Client: The target is competence protein ComFB from Actinomycetes: MESADYLKRIDSLENEVASLKDVLLTLVGCVQYSADKPYDAYLCRMFLSNTERVNLTLILGGITTRLKGEKHSAKPKAPLADNASLMAAYDDEPMSVPEAIDLLSQVVGSANAAGVLTAFNQQYQNGLEFG

The starting nanobody is: QVQLVESGGGLVQVGGSLRLSCVVSGSISSLFDVGWYRQAPGKRREMVADINGIGETAYAGSVKGRFTISRDNAKKTSYLQMNNVKPEDTGVYYCRLYRSNGYWGQGTQVTVSS

The predicted pose of the binder on its target:
Amino acid sequence: MESADYLKRIDSLENEVASLKDVLLTLVGCVQYSADKPYDAYLCRMFLSNTERVNLTLILGGITTRLKGEKHSAKPKAPLADNASLMAAYDDEPMSVPEAIDLLSQVVGSANAAGVLTAFNQQYQNGLEFG
Amino acid sequence: QVQLVESGGGLVQVGGSLRLSCVVSGSISSLFDVGWYRQAPGKRREMVADINGIGETAYAGSVKGRFTISRDNAKKTSYLQMNNVKPEDTGVYYCRLYRSNGYWGQGTQVTVSS
């Protein structure tokens, strides 16, 4: 297969990816302010990879457990244990809301931190109040 | 790979203005969340401002009301407008993406002179 053939295949794949992104943006418009699934709706506008989304969800789970003053039922193991932010979310000590926002700010930025935590709590009915 | 390039740094008088730019290039072609940080000599790198993919912003208290972060999605560029600059604003300014373990630019020097 010659280099020109590979370039044509890349071009075709890039066009297909662009088409899929257009469909996804239309779907985001339909669901982005969902009252039923506010966390999933929040994620739609962040365009995270699957790995990034999984890691964020685990971090939020750990933070939520600590905000509630509860003990973790399980902690991350290798290879997840290599993620410093994820391991910080799974410390045993209770966590304050400012500490949770600081940790999330390092992961998703300060502009997203409070919103994503609020959306996560709302969707999973964690009963936390942010003030 | 993704690259961030800051520009627009330089010498500026106290009370003056300066606009920094951060151009994002590479395989990331979609929306991104951008942060601006700065590091003064002998100090830790600190957050200055960030902006998410839908234009919501956050600012450090020391720059609120004086600096404005913005973005141009078509140009994959973030801007940091620095107004009424003070000597304590002197430092190397970095941009950052919060995607994929956090990409950093090389930094641009801002020096505020009397």

Where do they meet?

Consultant: On the target's helices and loops around Arg45 to Glu52 and Gln106 to Asn112, which the binder approaches with all three CDR loops. Numbering runs sequentially along each chain, without an antibody scheme. Every structure and outcome here is predicted by computer, and none is measured.

Client: What happens with binder asparagine 52 to tyrosine, in CDR2?

Consultant: Predicted affinity decreases, so the starting design remains the incumbent, the best so far. Binder Asn52 rests against target Ala111 and Asn112 and hydrogen bonds to the latter. With tyrosine, no reliable binding pose emerges; the ring may be too bulky to replace a small amide.

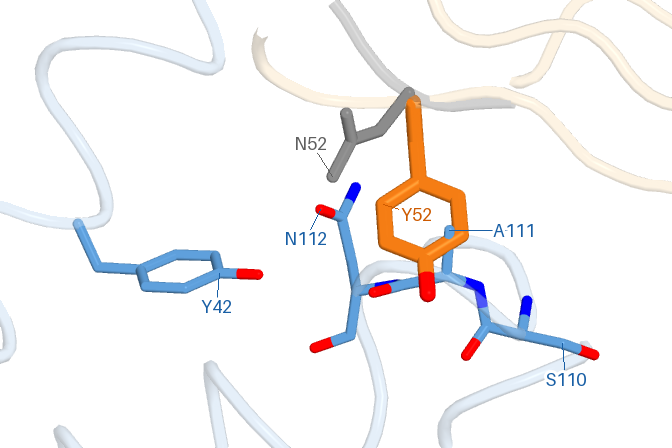
Asparagine 52 to tyrosine, overlaid on the earlier pose, with the old side chain gray, the new orange, and target Tyr42 and Ser110 to Asn112 blue. These views use one predicted model apiece and draw its polar contacts as dashes; a bond that most other predictions lack is treated as absent in the text.

Client: And serine 100 to threonine, in CDR3?

Consultant: It underperforms in silico. Binder Ser100 hydrogen bonds to target Glu52 through both backbone and side chain. Threonine keeps a hydroxyl, yet the binder's placement becomes uncertain, perhaps because the added methyl disturbs that geometry.

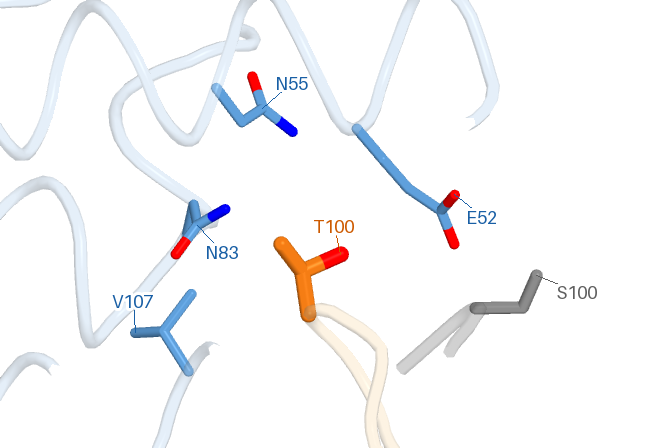
Serine 100 to threonine, overlaid on the earlier pose near target Glu52 and Val107.

Client: What about tyrosine 98 to phenylalanine, also in CDR3?

Consultant: That swap is computed to be favorable and joins the incumbent. The tyrosine lies against target Val107, Val108 and Gly109. Phenylalanine keeps the latter two contacts, while binder Ala58 gains one with target Ala111. This largely nonpolar patch plausibly suits a ring with no hydroxyl to satisfy.

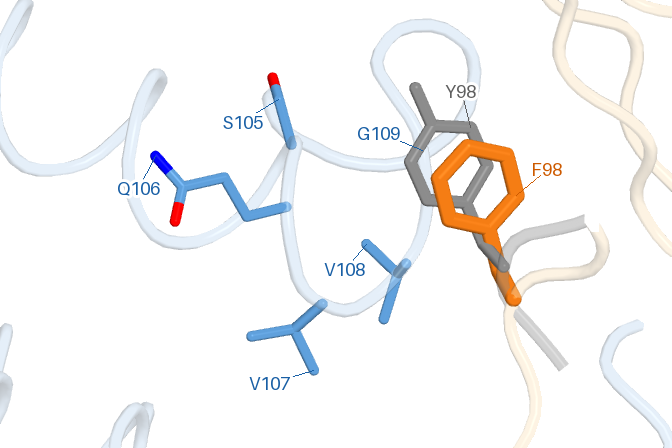
Tyrosine 98 to phenylalanine, beside target Ser105 to Gly109.

Client: How do aspartate 50 to serine and isoleucine 54 to tryptophan fare together in CDR2?

Consultant: Predicted affinity decreases sharply. Binder Asp50 sits against target Gly109 and Ser110, hydrogen bonding to the Ser110 side chain and the backbone of Ser110 and Ala111. Binder Ile54 leans on target Arg45. The new design has no dependable pose, and this pair alone cannot apportion blame.

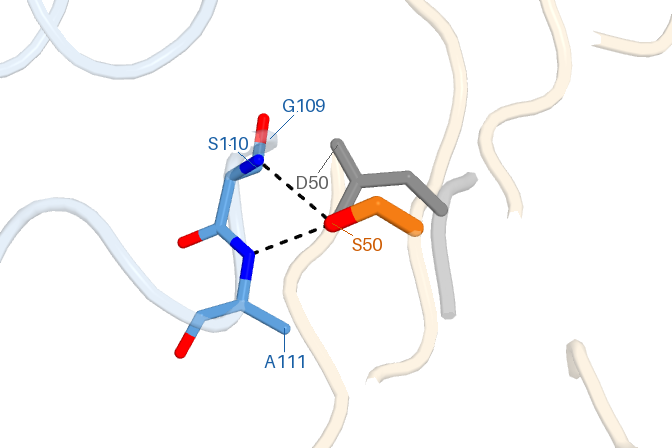
Aspartate 50 to serine, with target Gly109, Ser110 and Ala111.

Client: What does serine 30 to valine do in CDR1?

Consultant: It is computed to be unfavorable. The serine only grazes target Lys21, whereas valine settles against it. The contacts don't explain the decline.

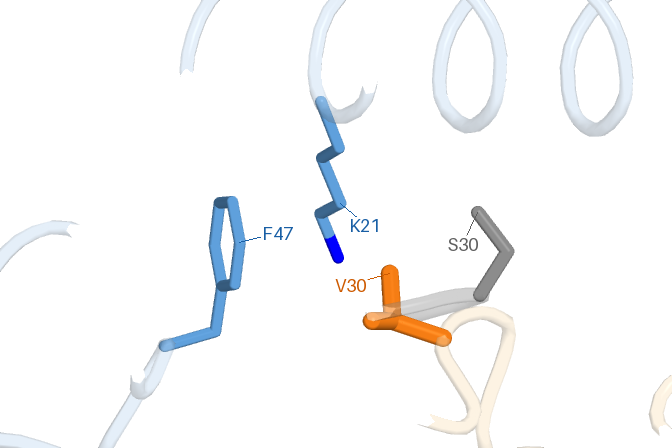
Serine 30 to valine near target Lys21 and Phe47, with the old binder overlaid on the new pose.

Client: And binder aspartate 50 to serine alone?

Consultant: It underperforms heavily in silico, with no trustworthy pose, so this swap is damaging even without the tryptophan. A carboxylate can accept several hydrogen bonds where backbone amides are exposed at the start of a helix, as seems likely at target Ser110. Serine is shorter and uncharged.

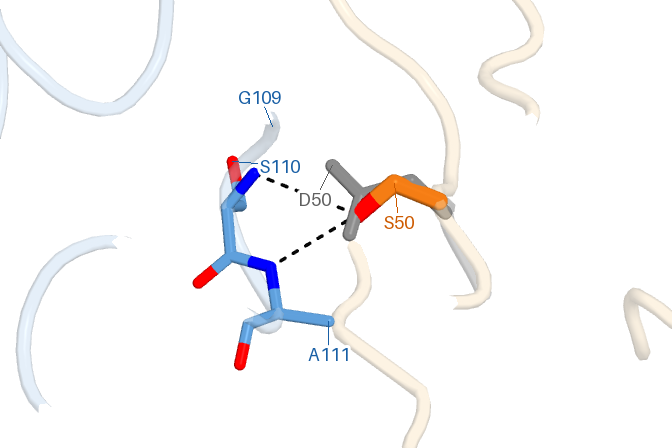
Aspartate 50 to serine, facing target Gly109 to Ala111.

Client: Suppose the binder combines serine 30 to tryptophan with isoleucine 54 to aspartate?

Consultant: The pair is computed to be strongly unfavorable. The old residues brush target Lys21 and rest on target Arg45, respectively. Aspartate might be expected to pair with arginine, but the complex is too uncertain to show that, and neither swap is isolated.

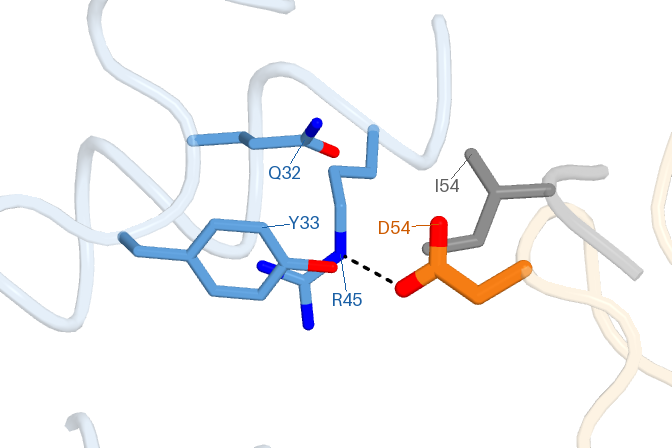
Isoleucine 54 to aspartate, with target Gln32, Tyr33 and Arg45.

Client: How about binder phenylalanine 98 to isoleucine?

Consultant: Predicted affinity decreases. The ring covers target Val108 and Gly109, while the isoleucine design cannot be placed reliably. A branched chain may be a poor substitute for a flat face.

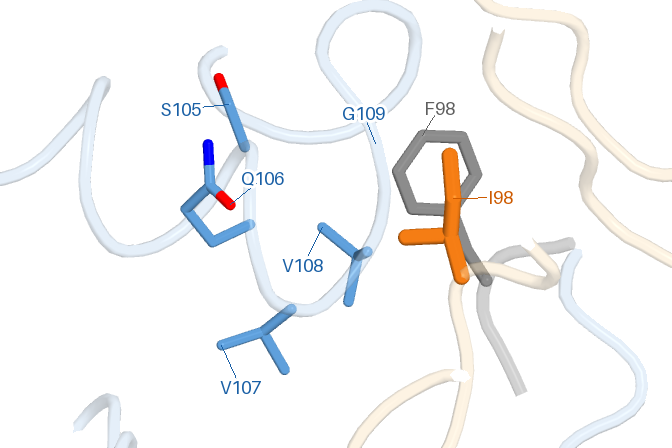
Phenylalanine 98 to isoleucine, beside target Ser105 to Gly109.

Client: And phenylalanine 98 to leucine?

Consultant: That design underperforms by a wide margin in silico, again without a clear pose. Leucine is hydrophobic too, which suggests that target Val108 and Gly109 favor the ring's shape as well as its nonpolar character.

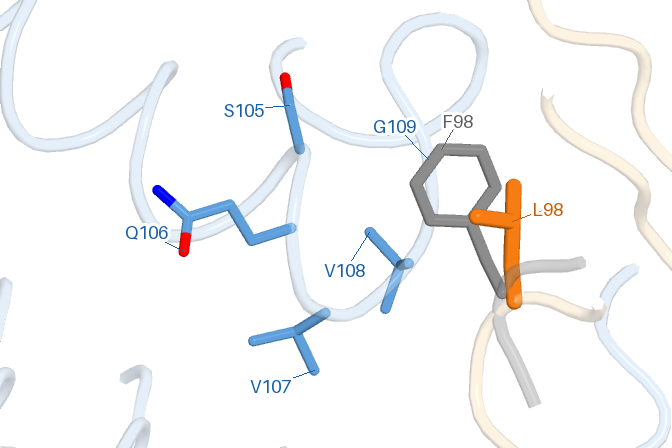
Phenylalanine 98 to leucine, with target Ser105 to Gly109.

Client: What comes of binder aspartate 50 to threonine?

Consultant: A large decrease in predicted affinity, and no settled pose. Like serine, threonine offers a neutral hydroxyl, which probably cannot reproduce the carboxylate's bonds to target Ser110 and Ala111.

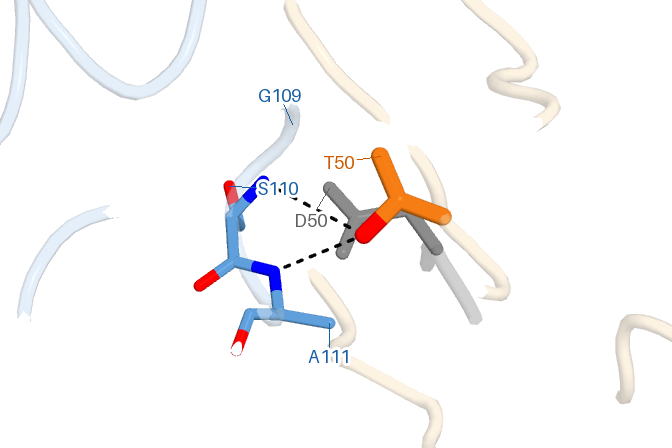
Aspartate 50 to threonine, near target Gly109 to Ala111.

Client: What if binder isoleucine 54 to aspartate comes with phenylalanine 98 to histidine?

Consultant: Together they are computed to be very unfavorable. Two hydrophobic side chains, one on target Arg45 and one on target Val108 and Gly109, become polar, and the binder's position is left unresolved. Lost nonpolar packing is a reasonable guess, but either swap could be responsible.

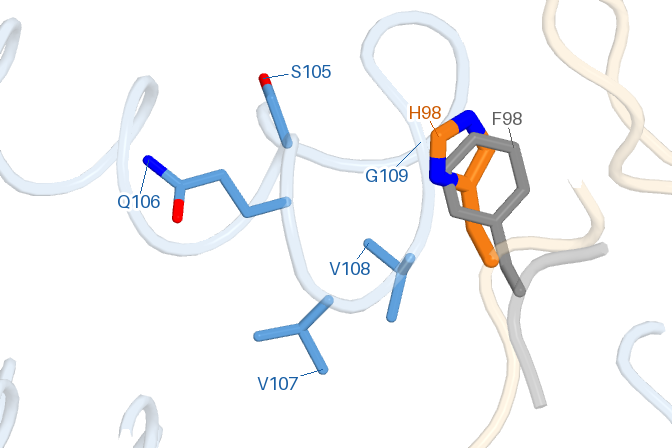
Phenylalanine 98 to histidine, alongside target Ser105 to Gly109.

Client: And glycine 53 to threonine, in CDR2?

Consultant: It outperforms the incumbent in silico and is carried forward with binder Phe98. Glycine makes no lasting contact, whereas threonine hydrogen bonds to the backbone of target Arg45 and touches target Phe47. With a hydroxyl and a methyl, it appears to fill unused space with both polar and nonpolar contact.

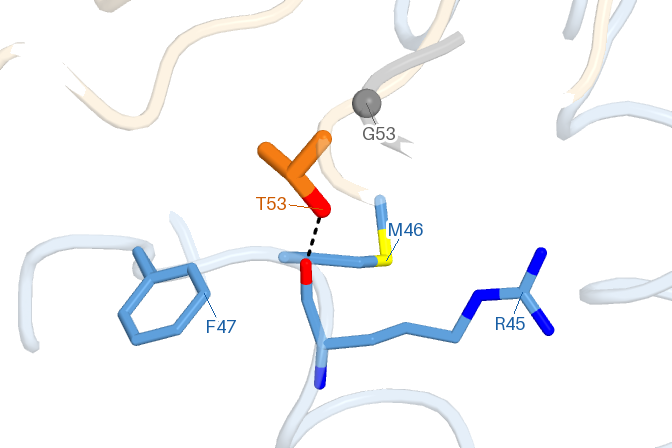
Glycine 53 to threonine, with target Arg45, Met46 and Phe47.

Client: What about leucine 31 to methionine plus aspartate 33 to serine, in CDR1?

Consultant: Predicted affinity increases, and both swaps enter the incumbent. Beforehand, binder Leu31 contacts target Lys21, Leu25 and Phe47; methionine keeps only Phe47. Binder Asp33 hydrogen bonds to target Asn112, while serine merely skims that residue and Val108. These sparser contacts don't account for the gain, and neither swap can be credited alone.

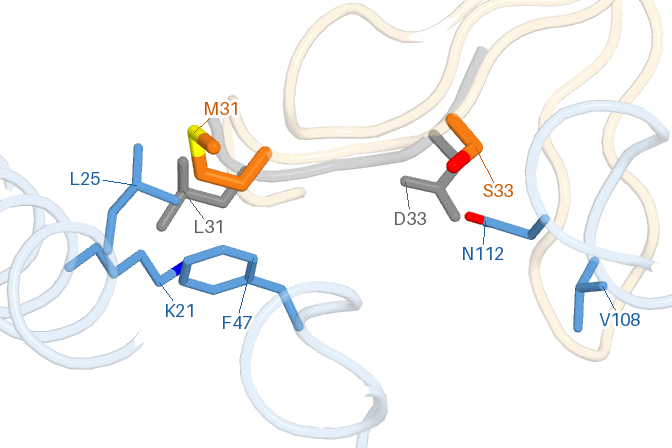
Leucine 31 to methionine and aspartate 33 to serine, with target Lys21, Leu25, Phe47, Val108 and Asn112.

Client: How does binder aspartate 50 to tryptophan fare?

Consultant: It is computed to be highly unfavorable, and no convincing pose forms. The indole cannot accept hydrogen bonds from target Ser110 and Ala111 as aspartate can, and it may crowd them too.

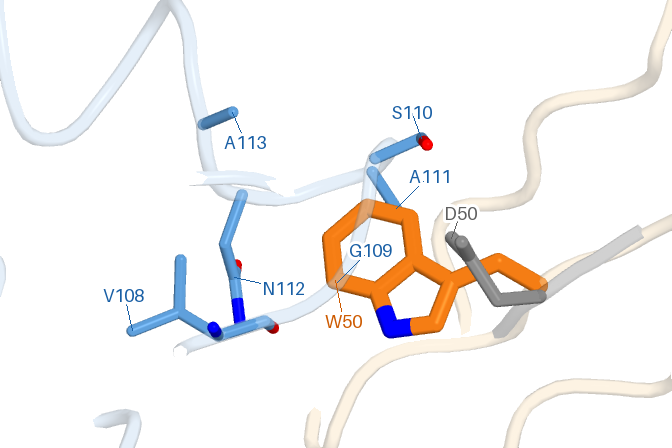
Aspartate 50 to tryptophan, overlaid on the earlier pose by target Val108 to Ala113.

Client: And glutamate 56 to glycine in CDR2, with arginine 99 to asparagine in CDR3?

Consultant: Predicted affinity decreases steeply. In the incumbent, binder Glu56 forms a salt bridge with target Arg45, and binder Arg99 with target Glu52. Both bridges give way to glancing contacts. Binder Asn101 gains a backbone hydrogen bond to target Glu52, while binder Phe98 loses the contact it has with target Val107 in the incumbent. The missing charge pairs probably matter, though their separate shares are unknown.

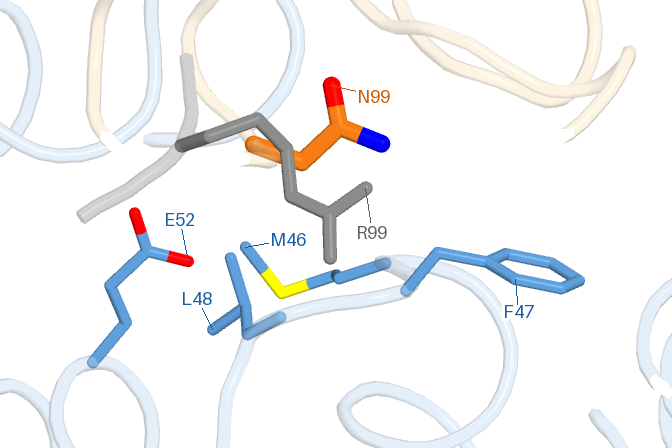
Arginine 99 to asparagine near target Met46 to Leu48 and Glu52, with the old binder overlaid on the new pose.

Client: What of aspartate 50 to isoleucine with alanine 58 to asparagine, in CDR2?

Consultant: The design underperforms severely in silico. Both original residues touch target Ser110 and Ala111, and their replacements cannot be located with confidence. Losing the carboxylate would fit the other swaps at binder position 50, but the asparagine's effect is not separable.

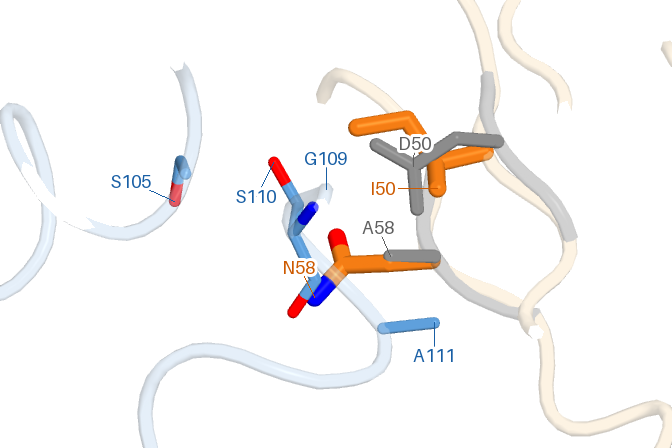
Aspartate 50 to isoleucine and alanine 58 to asparagine, overlaid on the earlier pose near target Gly109 to Ala111.

Client: And binder threonine 53 to tyrosine?

Consultant: It is computed to be unfavorable. Tyrosine keeps target Phe47 and reaches Leu25, but gives up Met46 and the hydrogen bond to the Arg45 backbone. Elsewhere, binder Phe32 replaces binder Met31 against target Phe47, binder Ser33 gains a hydrogen bond to target Asn112, and binder Phe98 leaves target Val107. The larger ring seems to rearrange the interface without repaying what threonine provides.

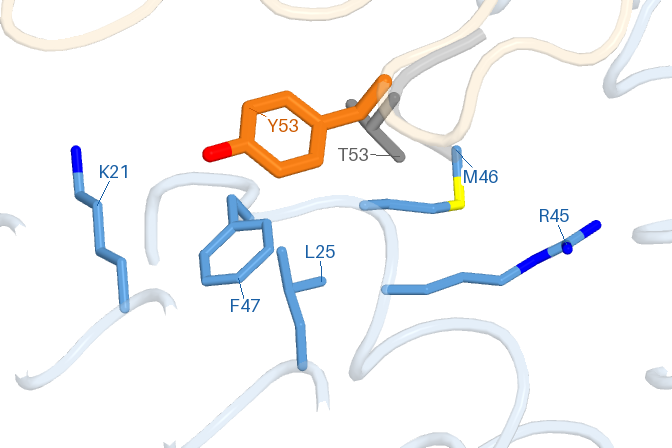
Threonine 53 to tyrosine, with target Lys21, Leu25 and Arg45 to Phe47.

Client: Which design is best overall?

Consultant: The one combining leucine 31 to methionine, aspartate 33 to serine, glycine 53 to threonine and tyrosine 98 to phenylalanine. It far outperforms the start in silico, although confidence in its predicted interface is only moderate.

Its sequence is: QVQLVESGGGLVQVGGSLRLSCVVSGSISSMFSVGWYRQAPGKRREMVADINTIGETAYAGSVKGRFTISRDNAKKTSYLQMNNVKPEDTGVYYCRLFRSNGYWGQGTQVTVSS

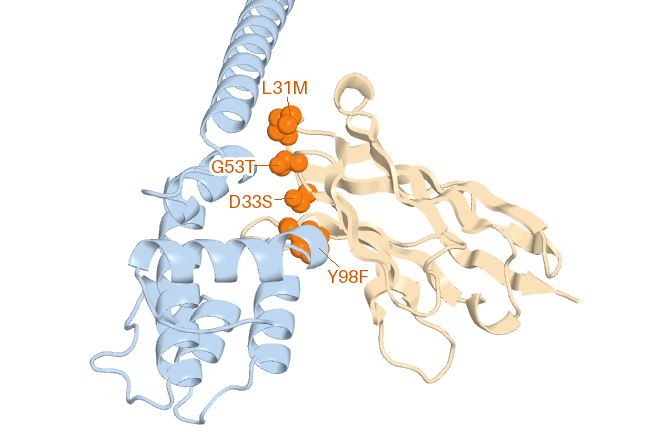
The whole final complex, with the target pale blue, the binder pale orange and side chains that differ from the start as orange spheres.

Client: So what does this target want from a binder?

Consultant: The predictions most consistently favor aspartate at binder position 50, bonding to target Ser110 and Ala111. They also favor phenylalanine at binder position 98 against target Val107 to Gly109, and compact hydrogen bonding residues: binder Asn52 for target Asn112, binder Thr53 for the target's Arg45 backbone, and binder Ser100 for target Glu52.

Evidence from paired swaps is less specific. It supports keeping binder Glu56 and Arg99 opposite the target's charges, binder Ile54 against target Arg45, and binder Met31 together with Ser33.

On the binder, the predictions argue against neutral replacements for Asp50, aliphatic chains at 98, tyrosine at 52 or 53, threonine at 100 and valine at 30. An added contact does not by itself raise predicted affinity.